# Side-chain swaps in an antibody Fv against a helix-turn-helix domain protein

The target, a helix-turn-helix domain protein: MLGGDRLKFLRIYHSLTQKHMAECLGCSTRWIKGIERCEVIPTEKMYHDWLDCCYGLLKPREEKKTSKKAKVKNNSVKQ

The starting Fv, numbered sequentially along each chain: VH: QVQLQQSGAELVKPGASVKLSCKASGYTSSNFTSYWVKQRPGQGLEWIGEIVTEIDYINFNEKFKSKATLTVDKSSSTAYMQLSSLTSEDSAVYYCTRLGDTVYWGQGTLVTVSA VL: DIQMTQSPASLSVSVGETVTITCRASENINNRLAWYQQKQGKSPQLLVYAASILADGVPSRFSGSGSGTQYSLKINSLQSEDFGSYYCQHIFSPPKTFGGGTKLEIK

All structures and binding effects described here come from prediction, not measurement.

## Round 1: light N31K

Light N31 hydrogen-bonded through its backbone to target S15. The swap was expected to leave affinity about the same and was not kept. Lysine retained the bond, which needs no particular side chain.

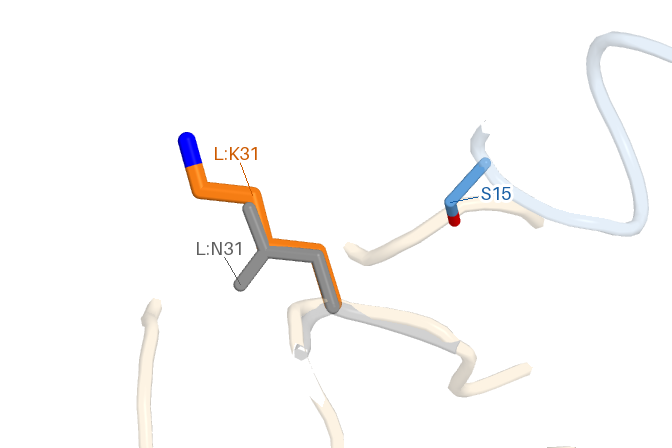
Light N31K beside target S15, with the old side chain gray, the new one orange and target residues blue. Here and below, any dashes link polar atoms that lie close in one sampled model; a bond that most other predictions lack is treated as absent in the text.

## Round 2: light A50F

Light A50 sat against target I12 and S15. The variant was predicted to bind far more loosely and could not be placed reliably. A phenyl ring probably overfilled a space suited to a methyl group.

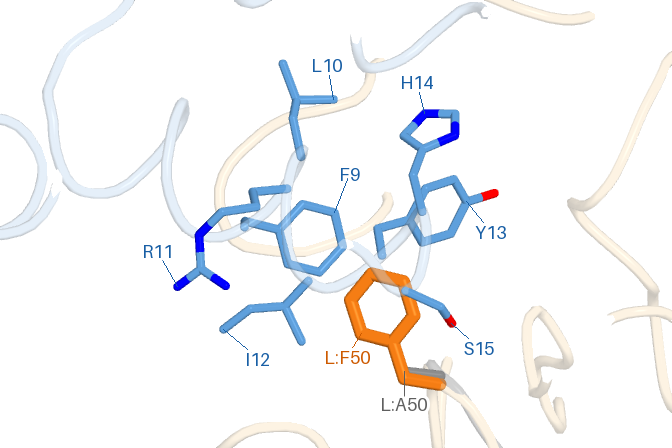
Light A50F near target I12 and S15.

## Round 3: heavy F32Y/E54D, light R32Y

Heavy F32 had no steady contact, heavy E54 lay against target Y47, H48 and L51, and light R32 hydrogen-bonded to the target's H14 backbone. The set was classed as strongly affinity-reducing in prediction. No dependable pose emerged, so the cause was unresolved.

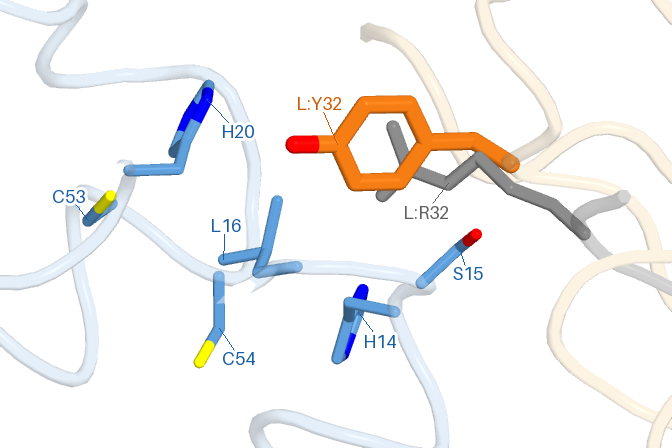
Light R32Y near target H14, S15 and L16.

## Round 4: heavy V52R, light N31Y/I91V

Heavy V52 touched target Y55, light N31 bonded to target S15, and light I91 met target Y13 and H14. Predicted binding went down sharply, leaving the pose uncertain. A long, charged arginine may have suited valine's nonpolar site poorly, though any of the swaps could have contributed.

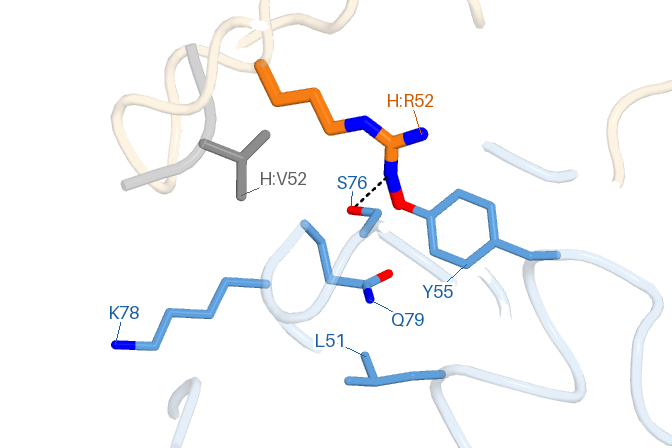
Heavy V52R near target L51 and Y55.

## Round 5: heavy T28G/G100P, light Y49F

Heavy T28 and G100 grazed target R6, G100 also brushed F9, and light Y49 covered target F9, I12 and Y13. The variant was modelled to bind about as tightly as the running best and was not kept. Phenylalanine preserved that coverage, suggesting the hydroxyl was dispensable. Proline reached target L2, R6 and L10, but heavy V103 and light L46 lost target F9.

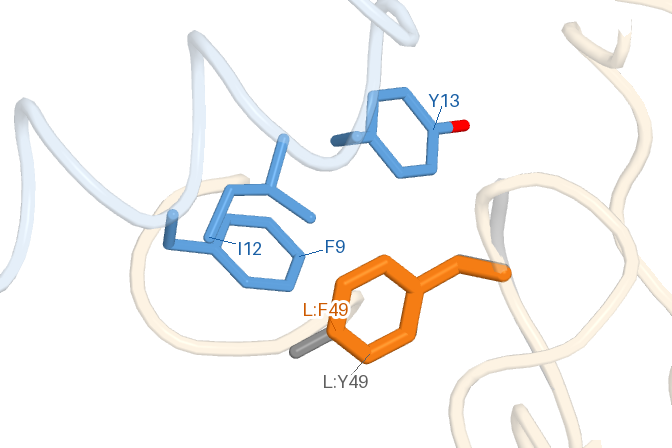
Light Y49F with target F9, I12 and Y13.

## Round 6: heavy T28V/G100A, light I53G

Heavy T28, heavy G100 and light I53 only skimmed the target, around R6, F9 and I12. These swaps were expected to leave affinity essentially intact and were set aside. Alanine settled against target R6 and hydrogen bonds appeared elsewhere, perhaps offset by light Y49 losing target F9 and light A50 losing target I12.

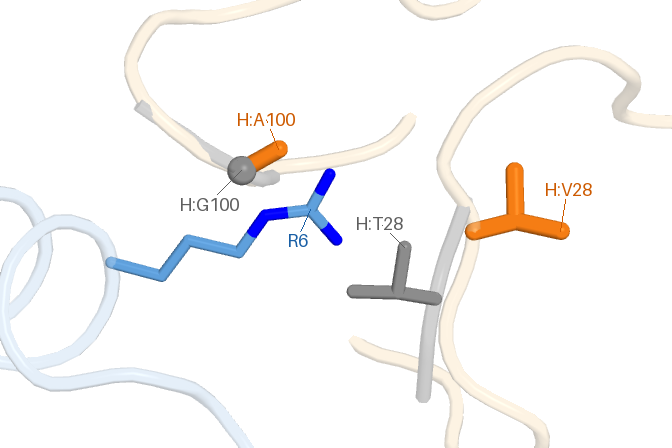
Heavy G100A and T28V beside target R6.

## Round 7: heavy T102M, light Y49W/I91N

Heavy T102 grazed target F9, while light Y49 and I91 flanked target Y13. The variant was predicted to bind much more loosely, in a shifted pose. Tryptophan touched only target I12 and S15, asparagine only target H14, and methionine nothing steadily. Lost packing around the target's F9 and Y13 rings was a likely cost.

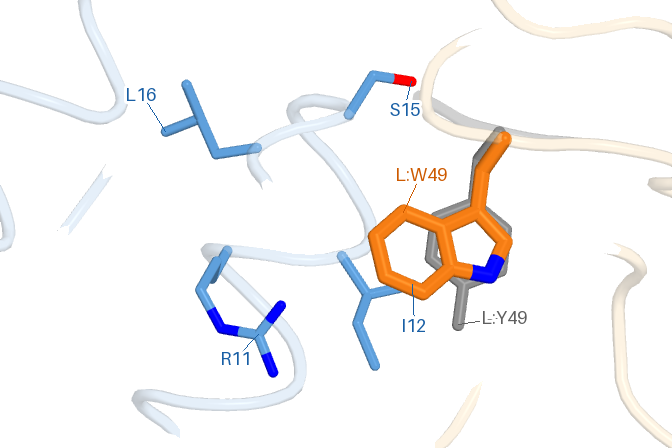
Light Y49W near target I12 and S15.

## Round 8: light N31R

Light N31 still supplied its backbone bond to target S15. The predicted class was strongly affinity-reducing, with no trustworthy pose. Since lysine had been tolerated, charge alone seemed an unlikely cause. Arginine's broader tip may have fitted badly, but the contacts offered no explanation.

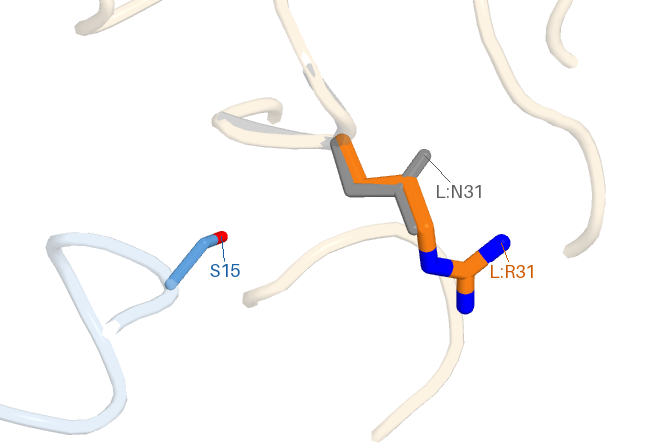
Light N31R beside target S15.

## Round 9: heavy E54T/L99I, light I53F

Heavy E54 rested on target Y47, H48 and L51, heavy L99 on target L10 and Y13, and light I53 grazed target I12. Computed binding fell steeply, and the complex could not be modelled with confidence. Branching near the backbone at heavy 54 or 99 may have disturbed packing, but neither swap was isolated.

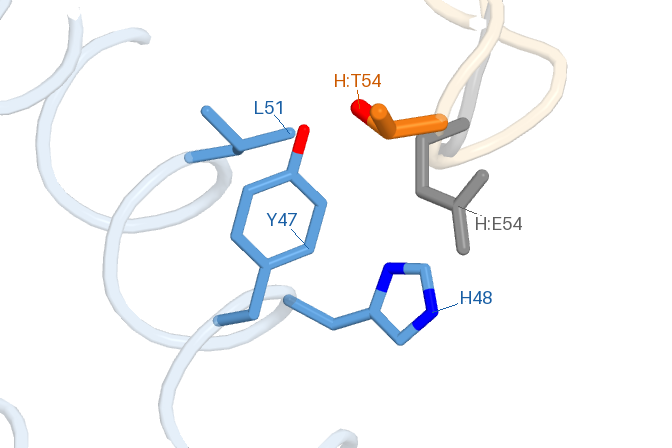
Heavy E54T near target Y47, H48 and L51.

## Round 10: heavy T33V

Heavy T33 lay against target Y55. The variant was predicted to bind more tightly and became the running best. Valine kept the contact, with a methyl replacing threonine's hydroxyl, which probably suited the aromatic neighbor better. Nearby, heavy N31 reached target L2, and heavy E54 left target L51 and gained a hydrogen bond to Y47.

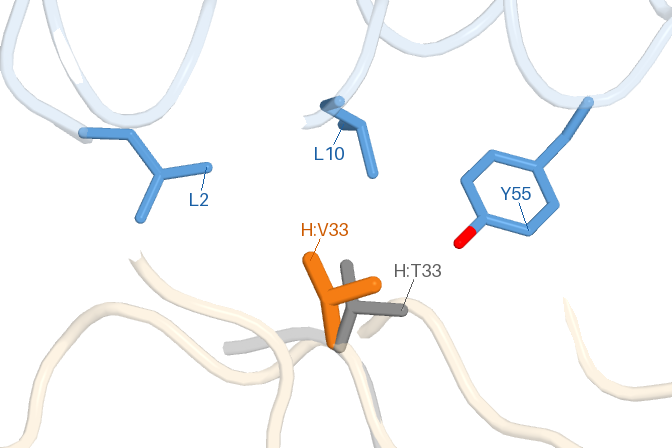
Heavy T33V with target L2, L10 and Y55.

## Round 11: heavy E54D

Heavy E54 now hydrogen-bonded to target Y47 and, through its own backbone, to target H48. The swap was expected to lower affinity greatly, and no reliable pose was found. Aspartate keeps the charge but is a carbon shorter, so reach may have been limiting in these surroundings.

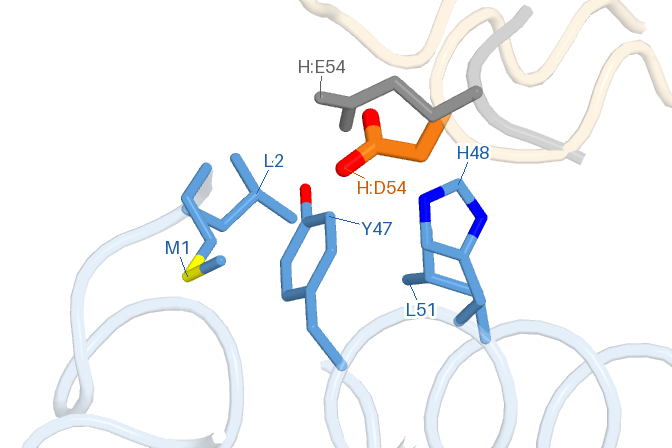
Heavy E54D near target Y47 and H48.

## Round 12: heavy S30T/E54L, light I91G

Heavy S30 had no steady contact, heavy E54 bonded to target Y47 and H48, and light I91 met target Y13 and H14. The variant was computed to bind far more loosely, and its pose moved. Leucine touched target Y47, H48 and L51 without hydrogen bonding, glycine merely brushed target H14, and heavy V33 lost target Y55. Both polar and nonpolar losses plausibly contributed.

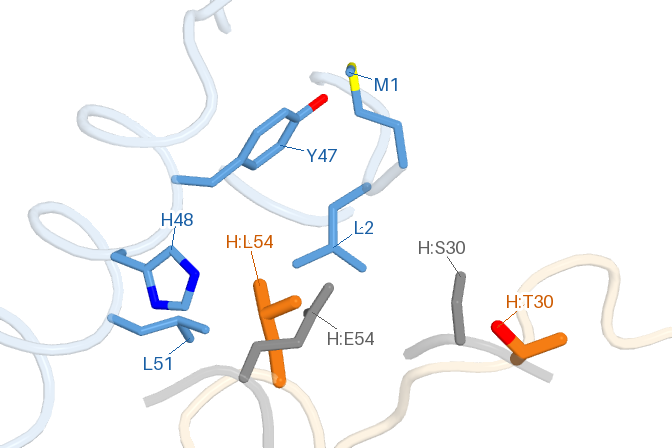
Heavy E54L and S30T near target L2, Y47 and H48.

## Round 13: heavy N31S/E54D, light R32K

Heavy N31 touched target L2, heavy E54 bonded to target Y47 and H48, and light R32 to the target's H14 backbone. Predicted to be affinity-enhancing, the set became the running best. Aspartate and lysine preserved those bonds, while serine kept target L2 and added a bond to Y47. Since E54D alone had fared badly, it apparently depended on its companions, perhaps the neighboring serine.

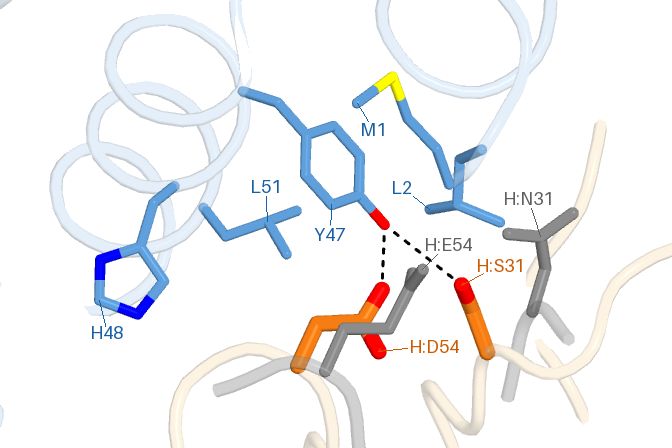
Heavy E54D and N31S near target L2, Y47 and H48.

## Round 14: heavy T53S, light N31K/S93N

Light N31 by now only grazed target S15, and heavy T53 and light S93 had no steady contacts. Predicted binding went up, and all three swaps were carried forward. Light K31 restored the backbone bond to target S15, while the others stayed off the interface. That repair might explain the gain, although N31K had been neutral earlier and was not isolated here.

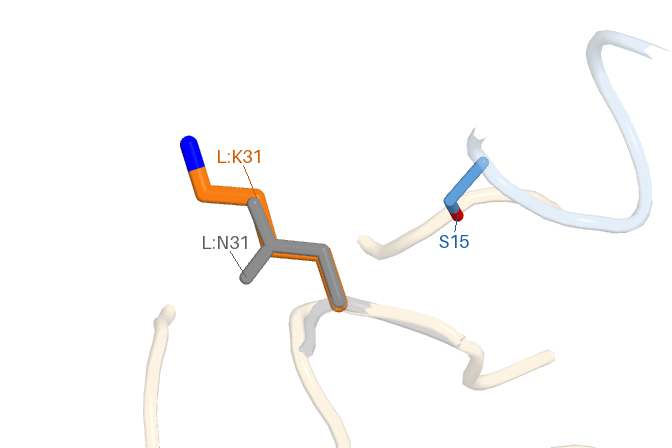
Light N31K beside target S15.

## Round 15: heavy Y57W/N59H/G100Q

Heavy Y57 lay against target Y55 and L57, heavy N59 had no steady contact, and heavy G100 skimmed target R6 and F9. The variant was modelled to bind less tightly than the running best. Tryptophan kept tyrosine's partners and glutamine bonded to target R6. However, heavy V33 lost target Y55 and light A50 lost target I12, which may have outweighed the gain.

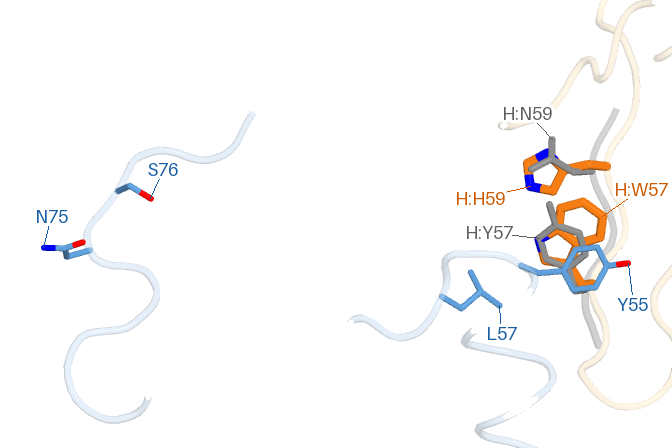
Heavy Y57W and N59H near target Y55 and L57.

## Round 16: heavy S29F/S31E/Y57T

Heavy S29 grazed target M1, L2 and R6, heavy S31 bonded to target Y47, and heavy Y57 touched target Y55 and L57. The swaps were expected to lower affinity sharply, leaving no credible pose. Crowding at the serine sites or loss of the tyrosine ring could each have been responsible.

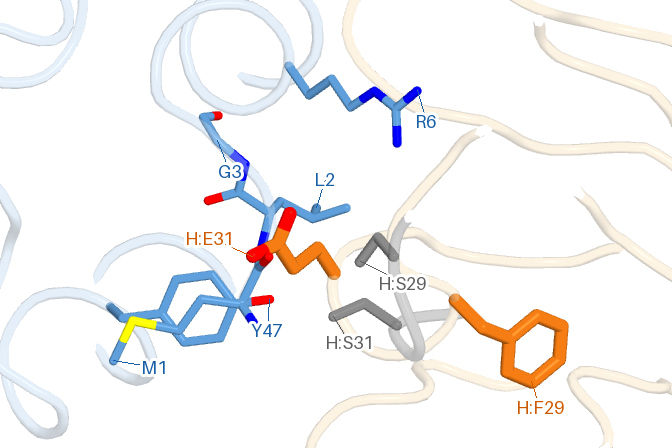
Heavy S31E and S29F near target L2, R6 and Y47.

## Round 17: heavy D54N

Heavy D54 hydrogen-bonded to target Y47 and, through its backbone, to target H48. The variant was predicted to bind more loosely. Asparagine kept the backbone bond and touched target L51 but lost Y47. Its neutral amide was probably a poorer acceptor for the tyrosine hydroxyl than the carboxylate.

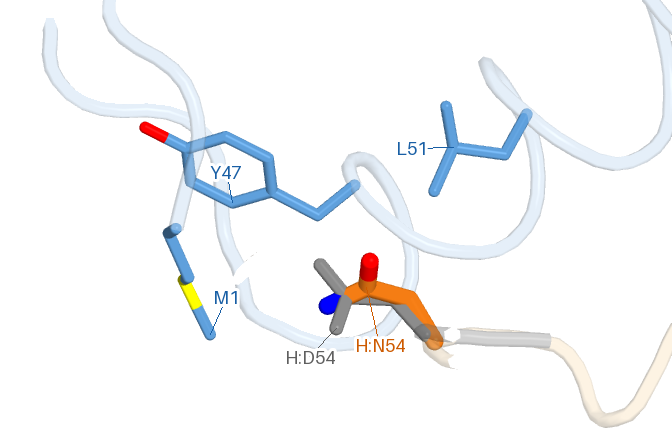
Heavy D54N with target M1, Y47 and L51.

## The final design and what the target wants

The overall best came from round 14 and carried heavy N31S/T33V/T53S/E54D and light N31K/R32K/S93N. It was predicted to bind far better than the start, with a confidently modelled interface.

Final sequence: VH: QVQLQQSGAELVKPGASVKLSCKASGYTSSSFVSYWVKQRPGQGLEWIGEIVSDIDYINFNEKFKSKATLTVDKSSSTAYMQLSSLTSEDSAVYYCTRLGDTVYWGQGTLVTVSA VL: DIQMTQSPASLSVSVGETVTITCRASENINKKLAWYQQKQGKSPQLLVYAASILADGVPSRFSGSGSGTQYSLKINSLQSEDFGSYYCQHIFNPPKTFGGGTKLEIK

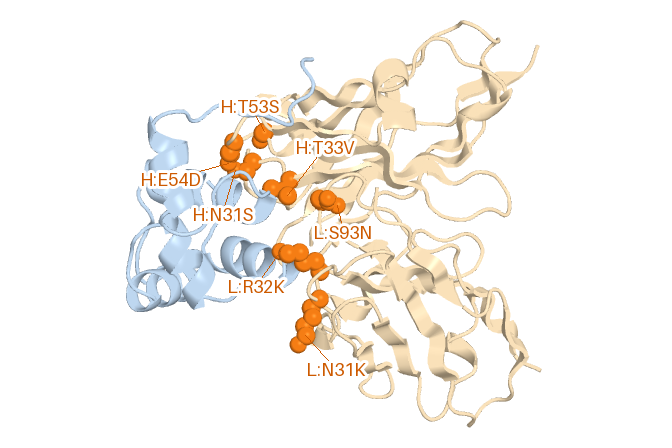
The final complex, with the target pale blue, the binder pale orange and the changed side chains as orange spheres.

The predictions favored nonpolar cover for two helical patches. Target F9, I12 and Y13 were met by aliphatic heavy L99 and V103 and light L46 and I91, a tyrosine or phenylalanine at light 49, and a small alanine at light 50. Target Y55 and its neighbors were met by heavy V33, V52, I55 and Y57, with valine preferred to threonine at heavy 33.

Hydrogen bonds completed the modelled interface. Target Y47 was best served by heavy S31 and D54 together, and the target's H14 backbone by lysine or arginine at light 32. The backbones of heavy Y27, heavy D54 and light K31 bonded to target R6, H48 and S15, respectively.

The predictions argued against a bulky ring at light 50, arginine at light 31, removing the charge at heavy 54, and shortening that acid without its companion swaps. Shrinking light I91 or enlarging light Y49 also looked risky, though both were tried only in combinations.